# An antibody Fv against a Streptococcus suis ATP-binding membrane protein

The starting design is an antibody Fv, a pair of heavy-chain (HC) and light-chain (LC) variable domains, and it has no reliably predicted position on its target. That target is an ATP-binding membrane protein from Streptococcus suis, possibly represented here by a single domain.

Target sequence: MIIWLNGPFGVGKTTLANILHKRIENSYLYDPELLGDFLQHQLPQTVCPEDFQDYSVWRQSTYKIVFNLATKTDKIIIIPMTIYKKEYYQEIIQQLMQDKIPLEHYILLADKTTQPFWNV

Starting design: VH: EVQLVESGAEVKKPGSSVKVSCKASGDTFSASTFSWVRQAPGQGLEWMGGIIPIYDLANYAQKFQGRVTITADESTSTAYMELSSLRSEDTAVYYCARAAHVVDSDRLILAGIDVWGQGTTVTVSS VL: QSALTQPASVSGSLGQSVTISCTGSSSDVVFFVFVSWYQQHPGKAPNLMIYDTNRASGVSNRFSGSKSGNTASLTISGLQAEDEADYYCSSSAGVNRRVFGGGTKLTVL

The two are predicted to dock like this:
Amino acid sequence: MIIWLNGPFGVGKTTLANILHKRIENSYLYDPELLGDFLQHQLPQTVCPEDFQDYSVWRQSTYKIVFNLATKTDKIIIIPMTIYKKEYYQEIIQQLMQDKIPLEHYILLADKTTQPFWNV
Amino acid sequence: EVQLVESGAEVKKPGSSVKVSCKASGDTFSASTFSWVRQAPGQGLEWMGGIIPIYDLANYAQKFQGRVTITADESTSTAYMELSSLRSEDTAVYYCARAAHVVDSDRLILAGIDVWGQGTTVTVSS
Amino acid sequence: QSALTQPASVSGSLGQSVTISCTGSSSDVVFFVFVSWYQQHPGKAPNLMIYDTNRASGVSNRFSGSKSGNTASLTISGLQAEDEADYYCSSSAGVNRRVFGGGTKLTVL
Repeated sequence: MIIWLNGPFGVGKTTLANILHKRIENSYLYDPELLGDFLQHQLPQTVCPEDFQDYSVWRQSTYKIVFNLATKTDKIIIIPMTIYKKEYYQEIIQQLMQDKIPLEHYILLADKTTQPFWNV
Repeated sequence: EVQLVESGAEVKKPGSSVKVSCKASGDTFSASTFSWVRQAPGQGLEWMGGIIPIYDLANYAQKFQGRVTITADESTSTAYMELSSLRSEDTAVYYCARAAHVVDSDRLILAGIDVWGQGTTVTVSS
Repeated sequence: QSALTQPASVSGSLGQSVTISCTGSSSDVVFFVFVSWYQQHPGKAPNLMIYDTNRASGVSNRFSGSKSGNTASLTISGLQAEDEADYYCSSSAGVNRRVFGGGTKLTVL
């Protein structure tokens, strides 16, 4: 089963993901940004776009890795990752749902009273 | 703060359709998740479906699949729920509701419906 | 017929504590990751009281939420007359779907 935490940068996705991981005994925290960082560092800029989410290999690899985590383990997979385009959402999150993988997708919103706190 | 204002009460005949509007005030419409929840007289809360406006993605409870259509208009910050083939048992109060997931520095806000509209009474009678 | 089971009613005297249970199917872990609690007074929209185990903004510390296994609990301490209402639990039903419990009528004696 997958818990996908979406939302704007700096909204607290990673903080929530870490809290959930501590509270849910049989869970695994997967960070797709680590793969993105690897691809950007390993590959020339003529191959990997400045934003790794625009790279189809990152999107395809993220989908395949998450699919394997969800099907080959009994863990609840927690994923803090912004997906900002409908097409990218369809390639990853919607495809997992179409594959019948149990998935909960949450979009985090910053409270106006807490947003300045996070940015200071 | 977000406020949700629903359209006025409606009286409908069996076999007709109803479309309830839900206008959000505030600045977070497109990224929010909106739900429609109904309550028949003397009954509990029943989730009908929801929408994520930024992706134009609707999801429906199995009971309502094929009769309900949920849409959103980002330009007017308005969500809509249309229920077709009305029956007397569809007489209920229809709430729109925002689900928001906010991380506070001192508190974790998870998976809750934090803002409710005032409710729209729909009466189906002959 | 909800996937979340609540007692139909509970009662308590002024100043006492009561606990309202919400039990999900043992076959669906998703039901117990994100449980929320709502209070509804007659003729009014529901109010969010508890999300997971946290109180919503402005909610008295007399209200607390907890969970263990497939059961979530709402505890109301120091019962007051205004606590007399209907209380609903809600959770995920998978694939971005939600369910509500059948509701519990709290009577303050």

All structures and binding outcomes are computational estimates, and none has been measured. Binder residues carry the prefix HC or LC and are numbered sequentially along each chain. Each mutant is made from the baseline, the best design so far, and its mutations are carried forward only if it ranks higher.

## 1. HC H101L

In the model, HC H101L renders the binder less sticky toward the target. An aliphatic side chain replaces a polar ring in CDR-H3, but neither version docks reliably enough for contacts to explain the loss.

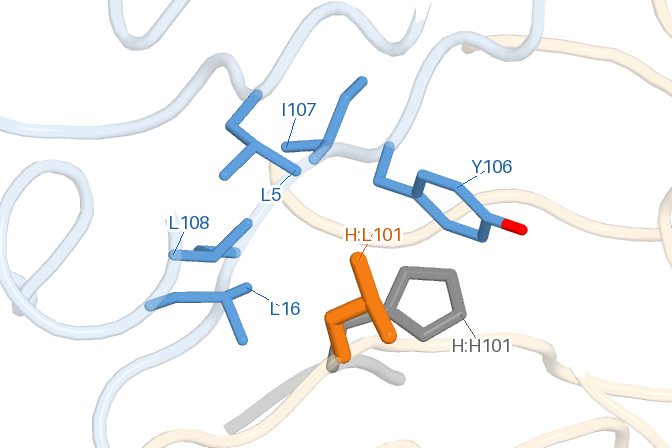
HC H101L near target L5, L16, Y106, I107 and L108, with the old side chain gray, the new one orange and target residues blue. Throughout, dashed lines are the polar contacts of just the one model drawn; only those that persist from model to model count as bonds in the text.

## 2. LC F34I

With LC F34I, the binder is predicted to bind less strongly. This CDR-L1 position stays hydrophobic but loses its aromatic ring. The flat surface may matter, though the pose remains unresolved.

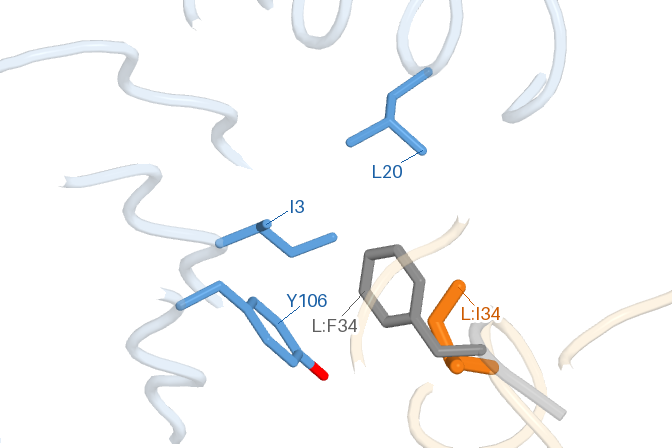
LC F34I beside target I3, L20 and Y106.

## 3. HC D104N and LC V29I

Together, HC D104N and LC V29I are expected to lower affinity. One removes a negative charge from CDR-H3, and the other enlarges a CDR-L1 side chain. Their effects cannot be separated or traced to contacts.

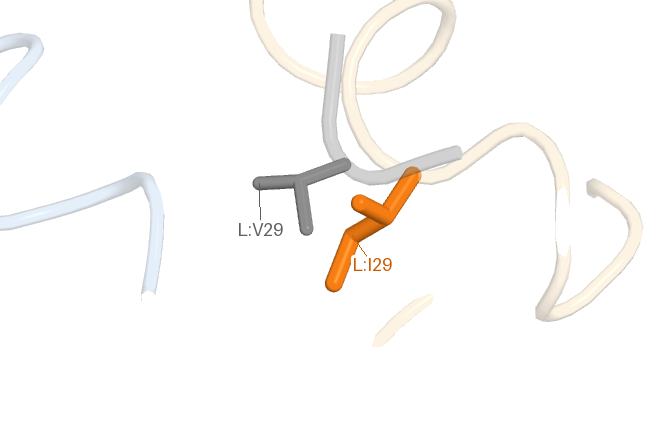
LC V29I, with the old binder laid onto the new pose and no target residue close enough to draw.

## 4. HC V102F

For the HC V102F mutant, predicted binding probably deteriorates. A phenyl ring may be too bulky for this part of CDR-H3, but there is no dependable pose to show a clash.

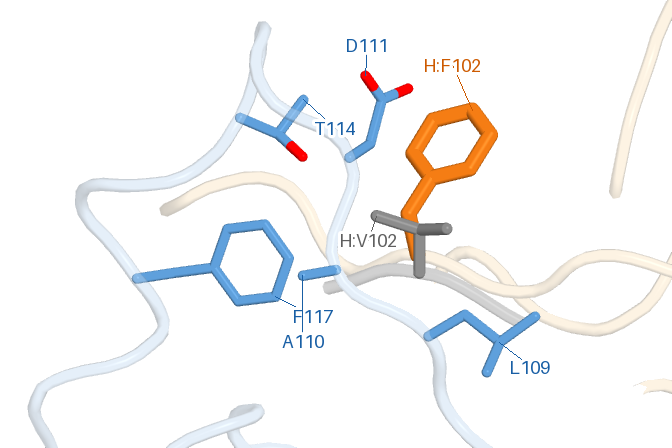
HC V102F among target L109, A110, D111, T114 and F117.

## 5. HC H101L and HC S105V

Carrying HC H101L and HC S105V, the binder is impaired in modelled binding relative to the baseline. Both make CDR-H3 more hydrophobic without settling the pose. Since the leucine is also unfavorable alone, the valine's contribution is unclear.

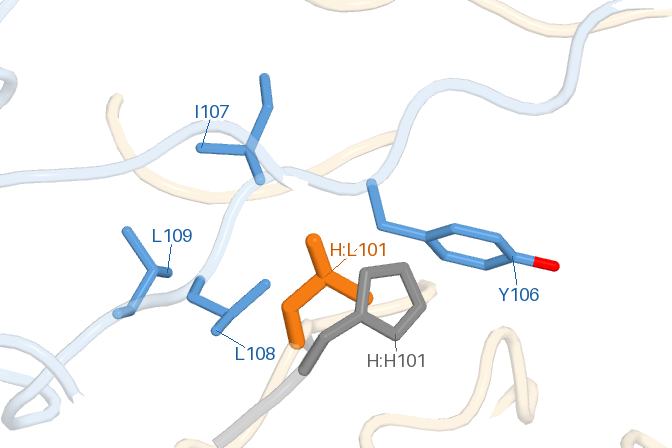
HC H101L alongside target Y106, I107, L108 and L109.

## 6. HC S105M

HC S105M leaves the modelled binder less sticky. A long, flexible thioether replaces a small hydroxyl side chain in CDR-H3. Serine's size or polarity may suit the loop better, although no reliable contacts confirm this.

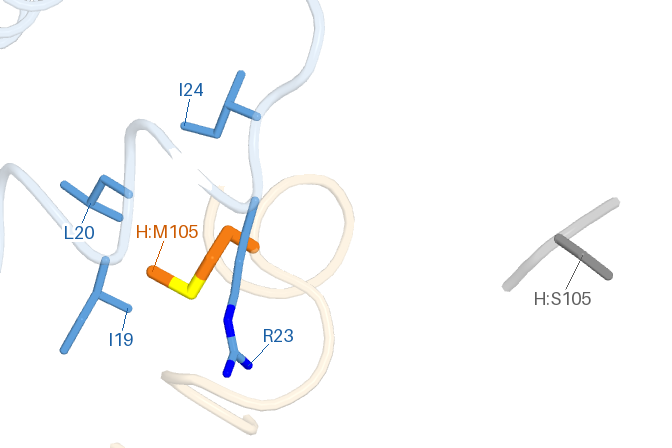
HC S105M near target I19, L20, R23 and I24, with the old binder laid onto the new pose.

## 7. LC V30G

Given LC V30G, the binder is expected to hold the target less strongly. Glycine removes a branched side chain and may loosen CDR-L1, an inference from chemistry alone because the docking is still uncertain.

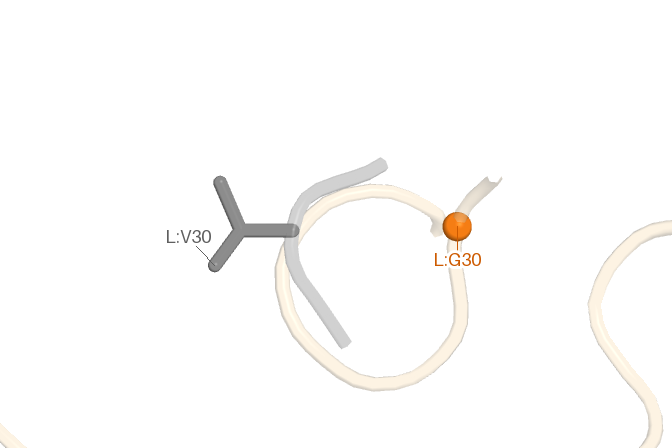
LC V30G, with the old binder laid onto the new pose and no target residue within drawing range.

## 8. HC Y55R

HC Y55R is expected to lower affinity. In CDR-H2, a flexible cation replaces a rigid aromatic side chain. No trustworthy contacts account for the result, and the starting design remains the baseline.

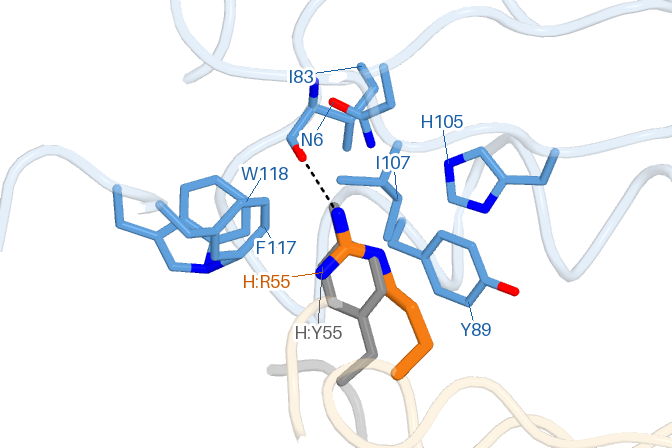
HC Y55R with target N6, I83, Y89, H105, I107, F117 and W118.

## 9. HC H101A

For the HC H101A mutant, predicted binding improves. The Fv now takes a defined position, with a main-chain hydrogen bond joining HC A101 to target L109.

Because that bond uses no side-chain atoms, alanine probably helps indirectly, perhaps by letting CDR-H3 approach in a way that neither histidine nor leucine allows in the starting sequence. This mutant becomes the baseline.

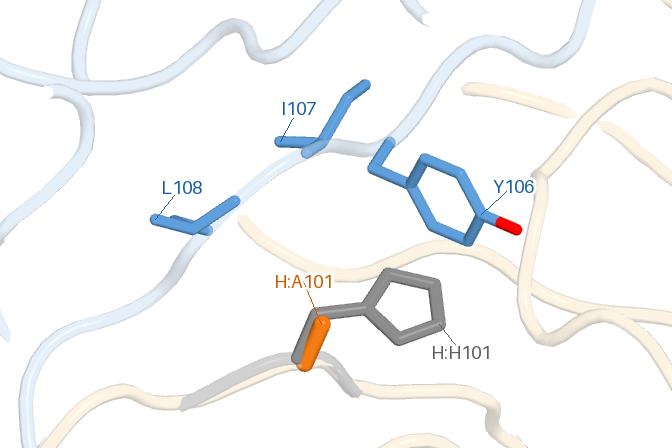
HC H101A next to target Y106, I107 and L108.

## 10. LC G94A

Carrying LC G94A, the binder improves on the baseline in computed binding. The CDR-L3 glycine only grazes target E104, H105 and Y106, whereas alanine rests against E104 and Y106. Its methyl group plausibly fills a shallow space on this target strand while restraining the loop.

Elsewhere, HC T28 gains contact with target T114, while HC Y55 loses a backbone hydrogen bond to target K86 and HC V103 parts from target L108. The mutation is kept.

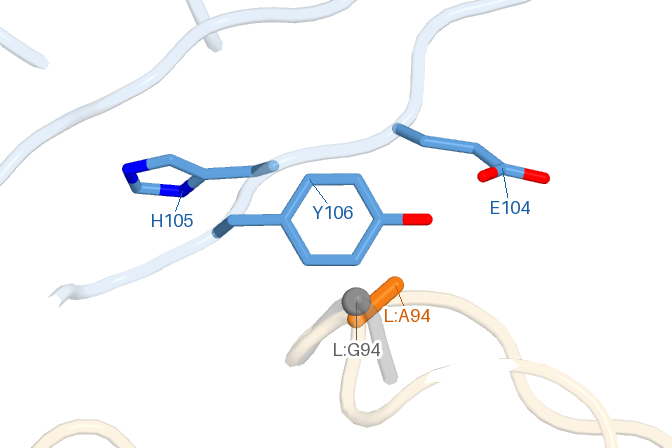
LC G94A beside target E104, H105 and Y106.

## 11. HC L57I and HC A101L

HC L57I and HC A101L together render the binder stickier in the prediction. In CDR-H2, isoleucine meets target K86 and Y89 just as leucine does. In CDR-H3, HC L101 retains alanine's contact with target L108 and its main-chain bond to L109, and also reaches target L16 and Y106. LC V30 gains packing against target E104, and LC S92 a hydrogen bond to it. HC T28 loses contact with target T114, and HC Y55 with target W118.

Fuller coverage of a hydrophobic patch is a reasonable explanation, but neither mutation can be credited alone. Leucine at HC 101 is unfavorable in mutants 1 and 5, so its value appears to depend on context, here LC A94 and HC I57. Both mutations enter the baseline.

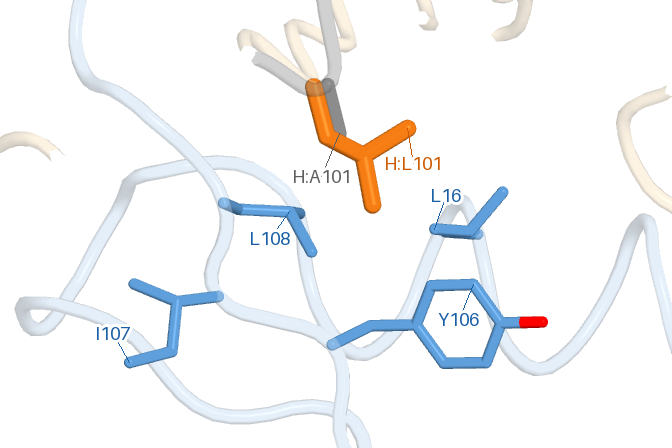
HC A101L among target L16, Y106, I107 and L108.

## 12. HC Y55P and LC A94V

With HC Y55P and LC A94V, the binder is predicted to bind far less strongly. In the baseline, the tyrosine hydrogen-bonds to target N6 and the backbone of I83, and lies against target I83, K85, K86 and Y89. The alanine sits on target E104 and Y106.

The mutant can no longer be placed reliably. Proline lacks tyrosine's reach and hydroxyl, and valine may crowd the target strand, so either or both could be responsible.

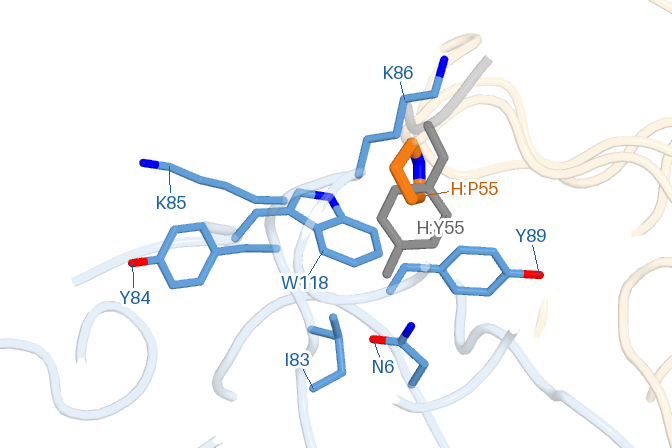
HC Y55P laid onto the baseline pose, with target N6, I83, Y84, K85, K86, Y89 and W118.

## 13. HC I54A

HC I54A is expected to leave affinity essentially intact. This CDR-H2 position touches target W118 with either side chain, suggesting that isoleucine's extra bulk adds little. LC V30 loses contact with target E104 and LC S92 loses its hydrogen bond to target Y106, at no evident net cost. The baseline keeps isoleucine.

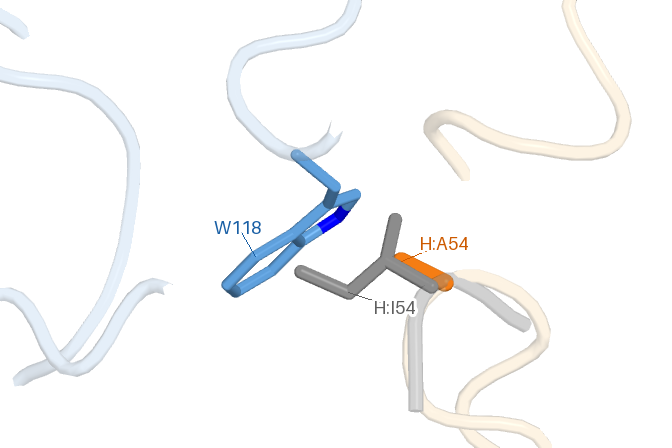
HC I54A beside target W118.

## 14. LC R97Y

For the LC R97Y mutant, predicted binding deteriorates sharply. The CDR-L3 arginine forms a salt bridge with target E104, which neutral tyrosine cannot reproduce, and the mutant has no settled orientation. The charge pair probably helps anchor the loop, and arginine stays.

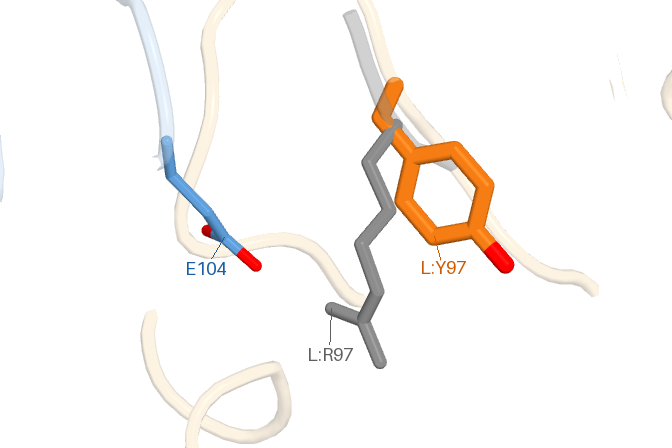
LC R97Y laid onto the baseline pose, near target E104.

## 15. LC N96G

Carrying LC N96G, the binder is severely impaired in computed binding. The CDR-L3 asparagine touches target M97 and hydrogen-bonds to the target backbone at L103 and H105. With glycine, the docking becomes uncertain, plausibly because the loop loses the amide that ties it to the strand and also grows more flexible.

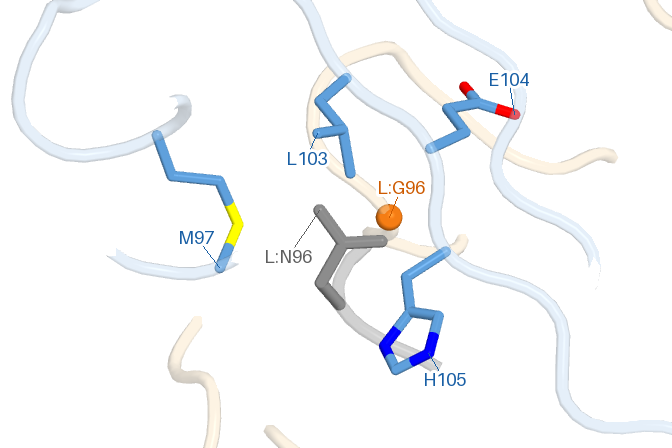
LC N96G laid onto the baseline pose, with target M97, L103, E104 and H105.

## 16. HC R98Q

In the model, HC R98Q leaves the binder about as sticky as before. Arginine at the base of CDR-H3 only brushes target L109, and glutamine makes no consistent contact, so the charge appears dispensable.

Nearby packing shifts. HC L108 and HC L110 meet target I19 and L16, respectively, while HC L101 leaves target L16 and HC V103 leaves target T15. These changes may offset each other, and the baseline stands.

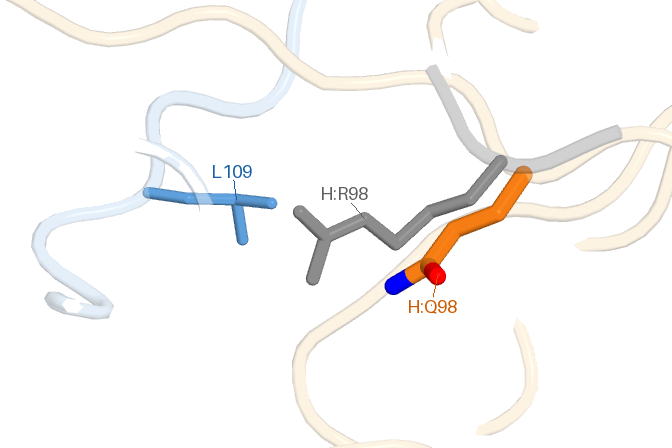
HC R98Q near target L109.

## 17. HC R98W and LC S92Y

Given HC R98W and LC S92Y, the binder is expected to bind much less strongly. The arginine scarcely reaches target L109, but the CDR-L3 serine hydrogen-bonds to target E104 and Y106. With both aromatic replacements, no dependable pose emerges. Tyrosine may overfill the serine's polar niche, or tryptophan may distort CDR-H3, since tolerating glutamine does not imply room for an indole. Neither is kept.

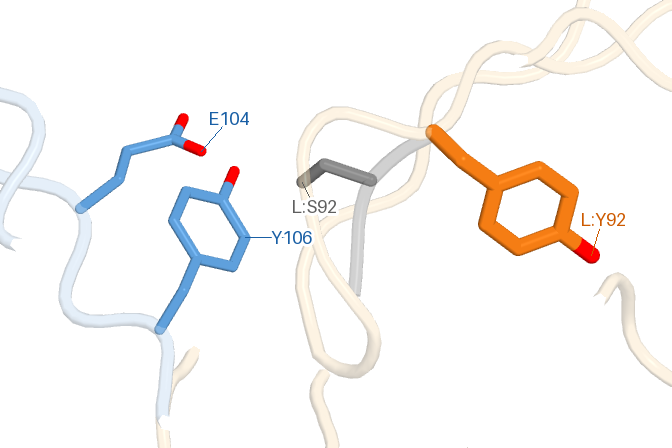
LC S92Y beside target E104 and Y106.

## What the target favors

The best design is mutant 11, which differs from the start by HC L57I, HC H101L and LC G94A. Its predicted binding is far better than the starting design's, and its interface is modelled with moderate confidence.

Final design: VH: EVQLVESGAEVKKPGSSVKVSCKASGDTFSASTFSWVRQAPGQGLEWMGGIIPIYDIANYAQKFQGRVTITADESTSTAYMELSSLRSEDTAVYYCARAALVVDSDRLILAGIDVWGQGTTVTVSS VL: QSALTQPASVSGSLGQSVTISCTGSSSDVVFFVFVSWYQQHPGKAPNLMIYDTNRASGVSNRFSGSKSGNTASLTISGLQAEDEADYYCSSSAAVNRRVFGGGTKLTVL

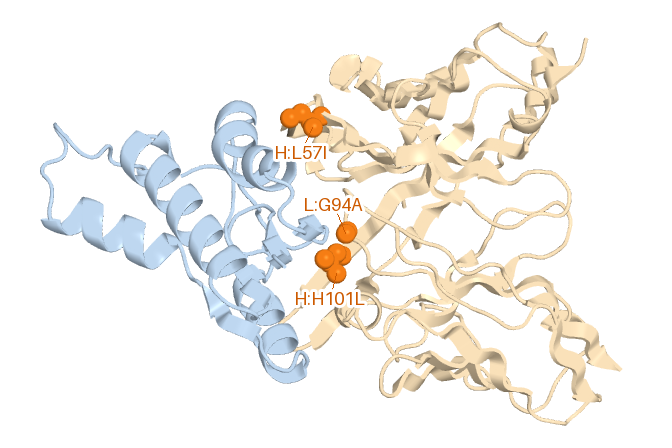
The final complex, with the target pale blue, the binder pale orange and side chains that differ from the start as orange spheres.

The predictions favor a close, partly polar fit along the target strand from L103 to I107. CDR-L3 supplies a cation at LC 97 for target E104, an amide at LC 96 for the target backbone, a small hydroxyl at LC 92 and a methyl at LC 94. Main-chain hydrogen bonds from LC V95 to target H105 and from HC L101 to target L109 appear to set the alignment.

Hydrophobic packing flanks this strand. Leucine at HC 101 covers target L16, Y106 and L108, though it is favored only alongside the other retained mutations. The ring of LC F34 meets target L16, L20 and Y106. Tyrosine at HC 55 combines packing with hydrogen bonding around target I83, while aliphatic HC I57 lies against target K86 and Y89. LC D52 also pairs with target R23, although no mutant tests that salt bridge.

HC 54 tolerates alanine and HC 98 glutamine, without predicted gain. The predictions most clearly disfavor removing the charged or amide side chain at LC 97 or LC 96. Paired mutations also argue, less directly, against proline at HC 55 and bulkier residues at LC 92, LC 94 or HC 98.